# Fitting a helical minibinder to a CTP synthase surface

How can a pair of helices hold a protein surface made largely of loops? Loops offer an uneven mixture of charges, greasy side chains and exposed backbone, and each polar group that a binder covers needs a replacement for the water it loses. This is the problem at our site on CTP synthase (glutamine hydrolyzing) from Acidobacteriota.

The target sequence is: MKELWLLGDRDVRFMTHRALDAVIAQMPGNIRARWVGTDSREVARSADADGVWVVPGTPYRDNEAVYRAIERARVAGQPFLGTCGGFQYAVVEFARHVAGISDAAHAESEPDALKAVISQLPCSLVGQKRTIAVTPGTRLHRICGAAPFVGFHWCNFGVSPSFVDRLTEHGLVVSARADDAGVEAVELPGHPFYLATLFQPQVGSLDGEPLHPIIAEFVAAI

The 89-residue starting binder, our first baseline, is: SRSEEIDAAIKRKRVKFAEALDEEEAALREKAEQQIEEEEARTGDKKKVKKAAKRIRRNVRKQEKKALARYQARYADFRQAMEALKRQQ

Computed backbone of the complex, before any changes:
Amino acid sequence: MKELWLLGDRDVRFMTHRALDAVIAQMPGNIRARWVGTDSREVARSADADGVWVVPGTPYRDNEAVYRAIERARVAGQPFLGTCGGFQYAVVEFARHVAGISDAAHAESEPDALKAVISQLPCSLVGQKRTIAVTPGTRLHRICGAAPFVGFHWCNFGVSPSFVDRLTEHGLVVSARADDAGVEAVELPGHPFYLATLFQPQVGSLDGEPLHPIIAEFVAAI
Amino acid sequence: SRSEEIDAAIKRKRVKFAEALDEEEAALREKAEQQIEEEEARTGDKKKVKKAAKRIRRNVRKQEKKALARYQARYADFRQAMEALKRQQ
């Protein structure tokens, strides 16, 4: 039995969280997927899970616990998926600890930060769809193929263009792009499975669609 | 729209202040390297040079923190004023 953590603050009022409940119901029989609240004491033991998915829903009740869980997953080679907020926090964690931008911040929680590597988008993507262009030669390309696909969003924040070069110089691979948000997915090629997307691949599960290929490949890597 | 123009101005100011901070940090580090080179030229005692370098670099980190706080406060004041202007519509 493999343990998959959905790290986030479950709230059934959010359709994107109801979609995650549908994803849990679609897990193969060897995967036990469960919600772990960001303010739970057990988050300090996140390395004990076989995989960690930092799910949408920012700000988290305990932002620092989320950053520490992401760092542990990155350092230990633990399979990691970040979506929406999880993508945003993964970029901040990488910027701080790998790219040497120790004052890197998320503008939602630190609106006065000068080094807002995650900053307000030029227009809101709440409830919005964009065509996602996948970067050839990446894990995302192998998962999804070369054809652009539609990505669903529920966010106001994304990667600031000003920081992209600094992030990629330190090994963060941009694996997808779209209009408005720019960077839509990032990955670490030397890691067993580290992928984060701004778009939310789980939403089709709410309508009974099969697991999104990104989620299926993440689960296979656990 | 006016709201979009205000958001663009906030972003431009943040970028400008972040660039100014980067320039000030680079200047502080360059000055520190010059001071360490001057200490090397002044004395042949490698232990004294190592102690001076540690002190000089610690002072640079202190000055970097002061510069960050100064630019963040200026940006905070600007951003809050612009957000208030946006709400007056």

Structures and outcomes alike come from computation, not from an assay. Each design applies a few swaps to the baseline, the best binder so far.

## The binder's two helices

With R14L in helix 1 and Y71L in helix 2, how does the binder compare with the baseline? It is predicted to bind worse. Both swaps trade polar groups for leucine, but neither this design nor the start can be placed reliably on the target, so contacts cannot explain the decline.

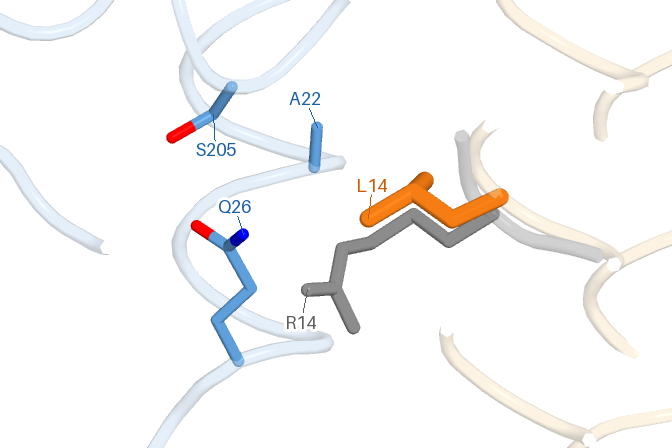
R14L near target A22, Q26 and S205, with the old binder laid onto the new pose; in close-ups the old side chain is gray, the new one orange and the target's residues blue. Each close-up shows one of several predicted models, with close polar atoms joined by dashes; some don't hold up in repeat predictions, and the text doesn't count them.

Should we expect Y75R and A76E to boost binding? No, a decline is predicted. Helix 2 gains opposite charges in place of a ring and a methyl group. Its placement remains uncertain, leaving no contacts to interpret.

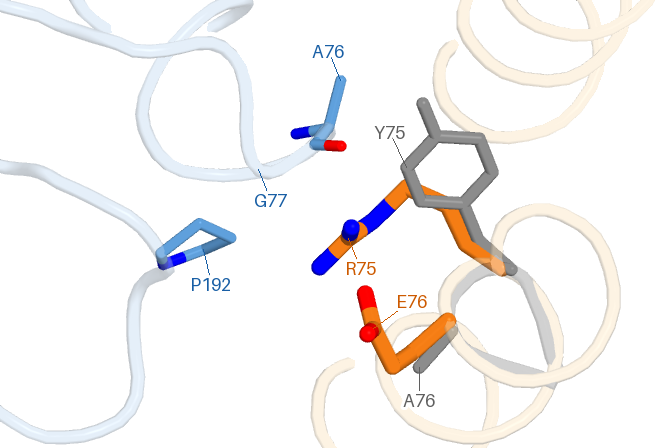
Y75R and A76E near target A76, G77 and P192, with the old binder laid onto the new pose.

What do Y75F and Q80R do to binding? They strengthen predicted binding greatly, and this design becomes the baseline. The binder now has a definite position, with F75 of helix 2 resting against target D112 and L114, while R80 finds no lasting partner. Dropping tyrosine's hydroxyl may let the ring settle beside leucine without burying a polar group, though the swaps are not tested separately.

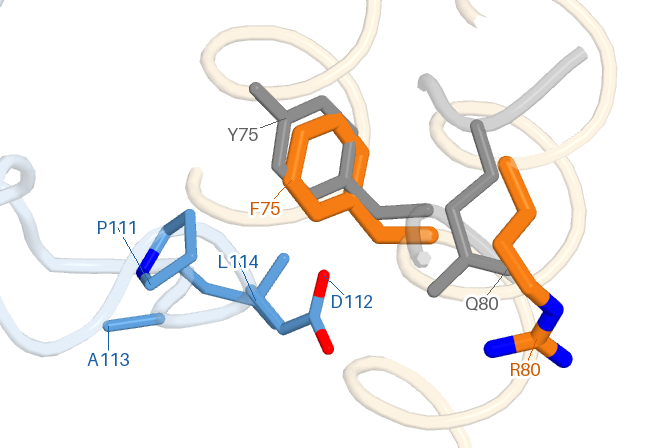
Y75F and Q80R with target P111, D112, A113 and L114.

## The target loop around D112 and L114

Should Y71M, Q72L and R79V go into an affinity-maturation round? No, they seem to undermine predicted binding severely. In the baseline's helix 2, Y71 grazes target L114, Q72 lies against D112 and L114, and R79 leans on P111 while forming a salt bridge with D112. After the swaps, the binder has no dependable placement. Greasy replacements probably leave the aspartate without polar partners.

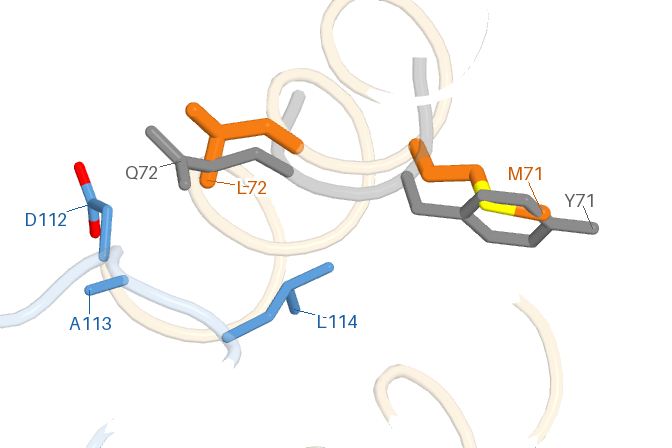
Q72L and Y71M with target D112, A113 and L114, the variant laid onto the earlier design's pose.

Following K11R, A67L and L68A, how does the binder compare? It is predicted to bind better, and all three swaps join the baseline. In helix 1, K11 gives up a hydrogen bond to the backbone of target Q120, and R11 instead lies against P122, a ring that may suit arginine's flat end. In helix 2, position 67 makes no steady contact either way, shrinking L68 loses target D103, and Y71 settles more firmly on L114. The gain belongs to the set.

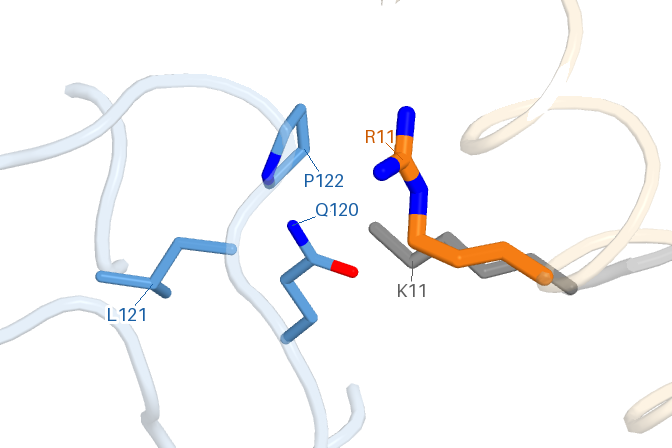
K11R with target Q120, L121 and P122.

Should we expect a boost from R14Q and A18I? No, expect a large decline in modelled binding. Binder R14 hydrogen-bonds to the backbone of target P111 and A113 and lies along L114 and A116. The shorter Q14 bonds to the backbone of A113 and L114 but loses that side-on contact. Position 18 keeps L114 and trades K115 for F163.

Elsewhere, binder Q72 gains backbone hydrogen bonds, while R11 leaves P122 and Y71 leaves L114. Arginine's lost reach may be the cost, although two swaps leave that uncertain.

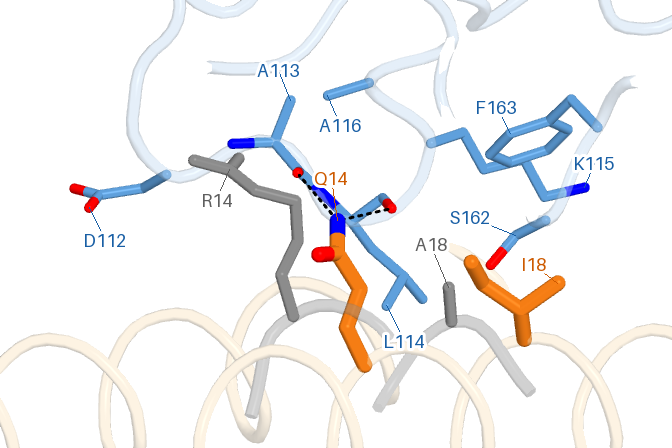
R14Q and A18I with target D112, A113, L114, K115, A116, S162 and F163.

What do F17D and E25K do? They weaken predicted binding sharply. In the baseline's helix 1, F17 rests on target L114 and E25 forms a salt bridge with K115. The new design cannot be placed reliably. A carboxylate beside leucine and a lysine facing lysine are both plausible causes.

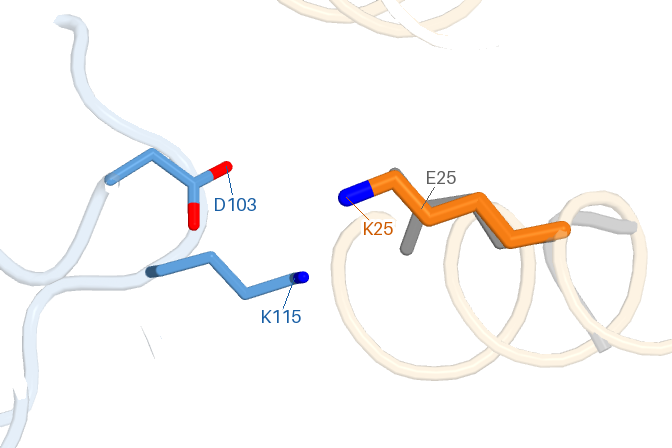
E25K with target D103 and K115, the variant laid onto the earlier design's pose.

Do R11M and Q72F belong in affinity maturation? No, predicted binding falls steeply. Binder M11 leaves target P122 and only brushes S119, S160 and P161. F72 keeps glutamine's contact with D112 and adds A113, but its ring cannot donate a hydrogen bond, which may make it a poor neighbour for this polar stretch.

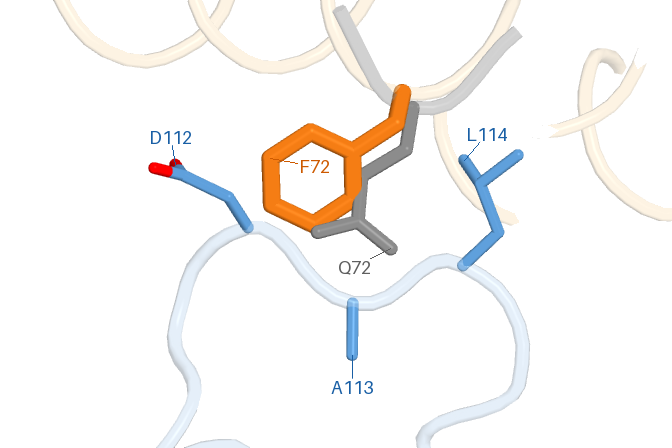
Q72F with target D112, A113 and L114.

## The target's K115 and R166, and the loop beside them

After R11A and D22N, how does binding compare with the baseline? It is predicted to be worse. Binder A11 is too short to keep the contact with target P122. D22, in helix 1, forms salt bridges with target K115 and R166, whereas neutral N22 merely grazes R166. Binder A18 also slips off L114 and K115. Lost charge pairing and lost reach could both contribute.

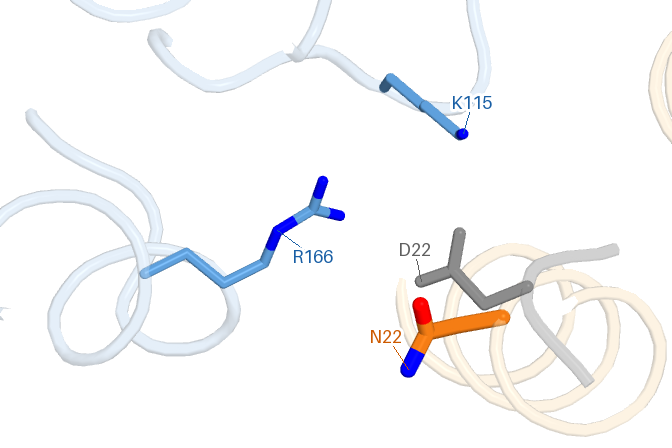
D22N with target K115 and R166.

Should we expect Q72W and A76R to help? No, a large decline is predicted. Binder Q72 and A76 both sit against target D112 in the baseline. Now the binder docks differently, with W72 against the target's A76, G77, G190 and P192, and R76 without a steady partner. The bulkier pair probably does not fit beside D112, even though arginine offers the opposite charge.

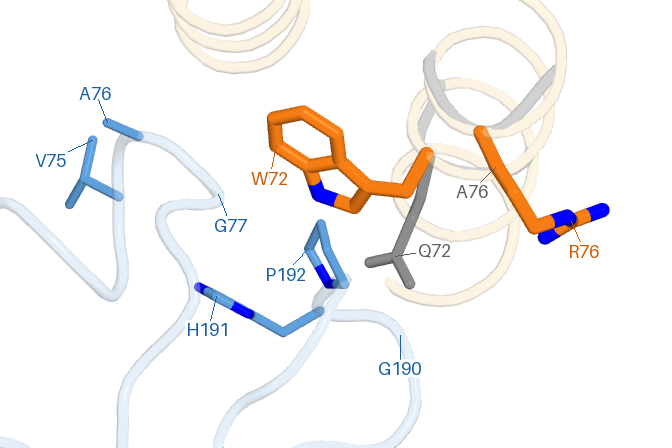
Q72W and A76R with target V75, A76, G77, G190, H191 and P192, the old binder laid onto the new pose.

What do L21N and D22N do to binding? They weaken it in the prediction. Binder L21 only skims target L114 and K115, while N21 sits closer against L114. N22 exchanges aspartate's salt bridges for a hydrogen bond to the backbone of target S162. Binder R11, A18 and E19 gain contacts with Q120, F163 and S162 respectively, but R14 and F17 leave L114, and A18 leaves K115. The new contacts apparently do not repay the lost charge pairing and grip on L114.

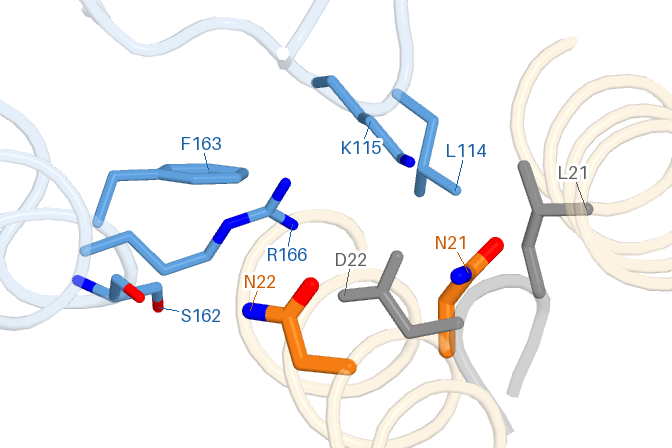
D22N and L21N with target L114, K115, S162, F163 and R166.

Should R14F, F17L and Y71F go forward for maturation? No, they seem to undermine predicted binding badly. All three original binder residues touch target L114, and R14 also bonds to the backbone of P111 and A113. With the swaps, no placement is trustworthy. Phenylalanine cannot supply arginine's hydrogen bonds, which makes R14F a suspect without isolating it.

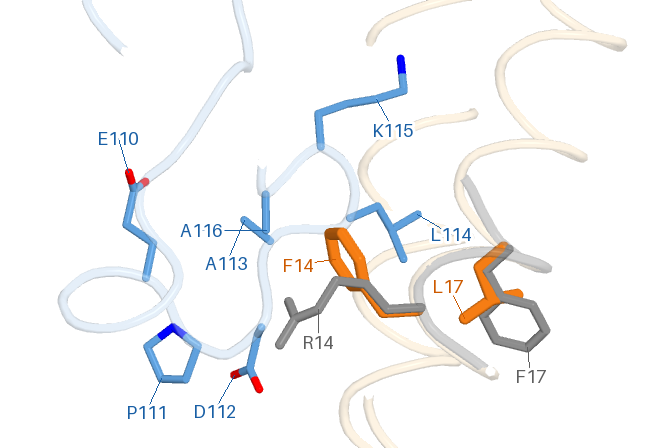
R14F and F17L with target residues E110 through A116, the variant laid onto the earlier design's pose.

## The target's P111, D112 and the surrounding patch

With R11L and R79Y, how does the binder compare? It is expected to bind worse. Binder L11 loses target P122 and scarcely reaches S119. Y79 still lies against P111 and D112 but cannot form arginine's salt bridge. Binder Q72 gains backbone hydrogen bonds, while A18 loses K115. Keeping the surface contact at 79 without the charge appears insufficient, though R11L may share the cost.

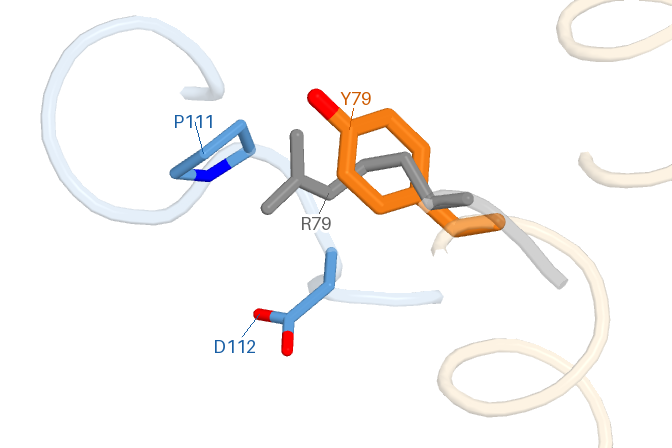
R79Y with target P111 and D112.

Should we expect D22P and R79A to boost binding? No, the prediction is a steep decline. These swaps remove the binder's salt bridges from D22 to target K115 and R166 and from R79 to D112, and its position becomes uncertain. Proline may also distort helix 1, since it lacks the backbone hydrogen that a helix uses for bonding.

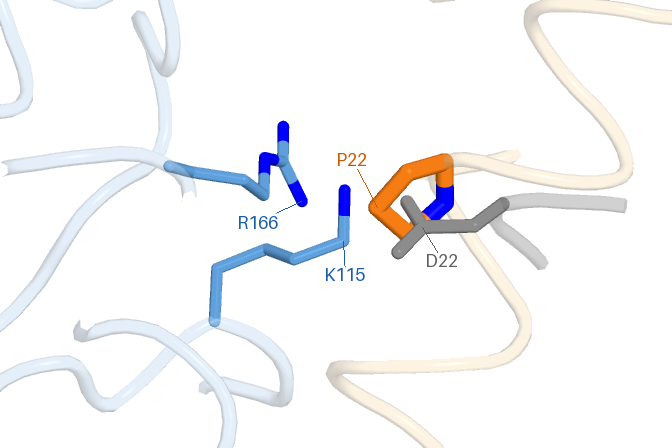
D22P with target K115 and R166, the variant laid onto the earlier design's pose.

What do F17L and A18I do? They strengthen predicted binding, and both enter the baseline. Binder L17 touches target L114 more lightly than phenylalanine does, while position 18 keeps L114, gives up K115 and reaches S162 and F163. Isoleucine plausibly fills a greasy space that alanine leaves open. Binder Q72 shifts to lie against A113 and hydrogen-bond to the backbone of D112 and L114, while D22 loses K115 and Y71 loses L114.

Both swaps appear in earlier designs that fare far worse, each time alongside a replacement of R14. That points toward R14 as important. The same Q72 bonds also appear in weaker designs, so they alone cannot explain this gain.

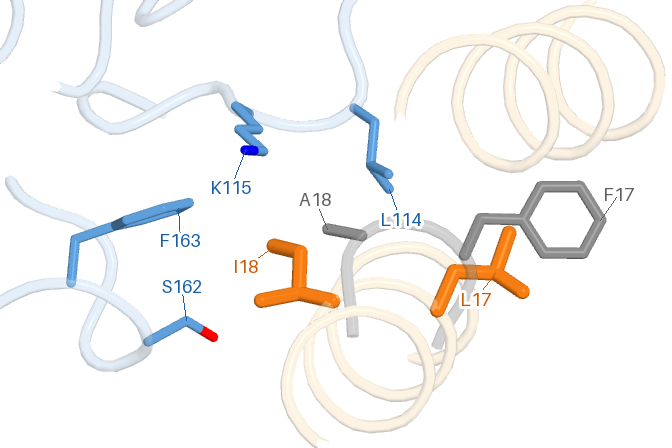
A18I and F17L with target L114, K115, S162 and F163.

Should L17V and R79L enter affinity maturation? No, they seem to undermine predicted binding severely. In the baseline, L17 grazes target L114, and R79 lies against P111 and D112, bonding to the backbone of the first and pairing with the charge of the second. The variant has no reliable placement. Leucine can supply neither polar interaction, and valine is both shorter and less suited to a helix.

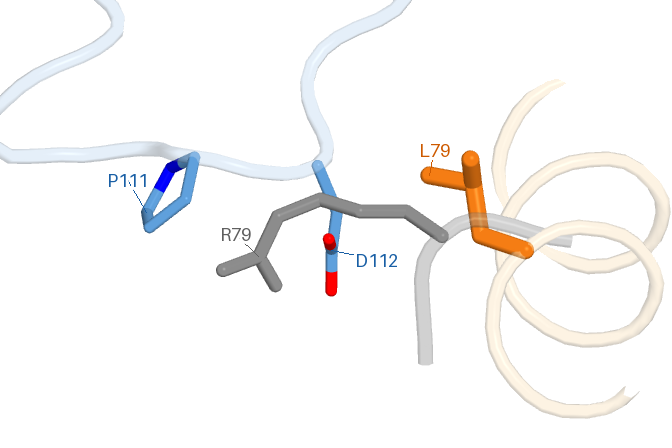
R79L with target P111 and D112.

Following R11E and Q72K, how does the binder compare? It is predicted to bind far worse. Binder E11 leaves target P122 and only skims S119 and Q120. K72 loses glutamine's backbone hydrogen bonds and makes just glancing contact with D112, A113 and L114. A positive charge near the aspartate seems no substitute for a well-placed amide, though the charge reversal at 11 may matter too.

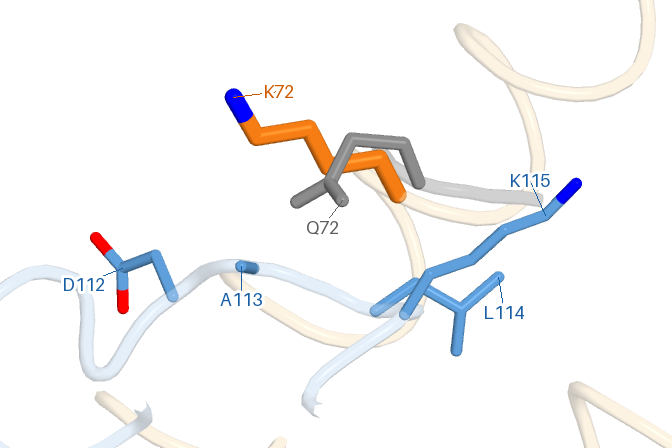
Q72K with target D112, A113, L114 and K115.

## The whole interface

The best design carries K11R, F17L, A18I, A67L, L68A, Y75F and Q80R. It is predicted to bind far better than the start, with a confidently modelled interface.

Its sequence is: SRSEEIDAAIRRKRVKLIEALDEEEAALREKAEQQIEEEEARTGDKKKVKKAAKRIRRNVRKQEKKLAARYQARFADFRRAMEALKRQQ

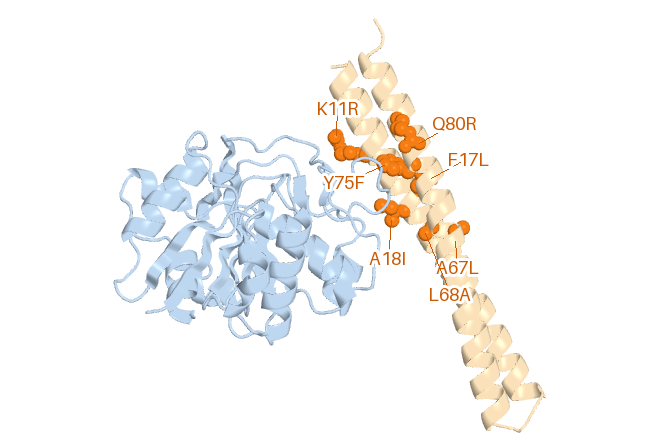
The whole final complex, with the target pale blue, the binder pale orange and side chains that differ from the start as orange spheres.

So what does this target want? Because swaps always come in groups, preferences at single positions remain inferences. The predictions favor holding the target's P111 to A116 loop with both helices. Nonpolar binder side chains gather at L114: F75 from helix 2, and I18 from helix 1, which also reaches S162 and F163. Binder R14 and Q72 supply hydrogen bonds to the loop's backbone.

Around that core, the predictions favor matched charges. Binder R79 pairs with target D112, as does R80 in the final model, and binder D22 pairs with target R166. A small A76 fits beside D112, and the long R11 reaches P122.

The predictions argue against replacing the arginines at binder positions 11, 14 and 79, removing the negative charge at 22, or putting greasy, bulky or charged side chains at 72. They also discourage charges at 17 and 76, and a lysine at 25 facing the target's K115.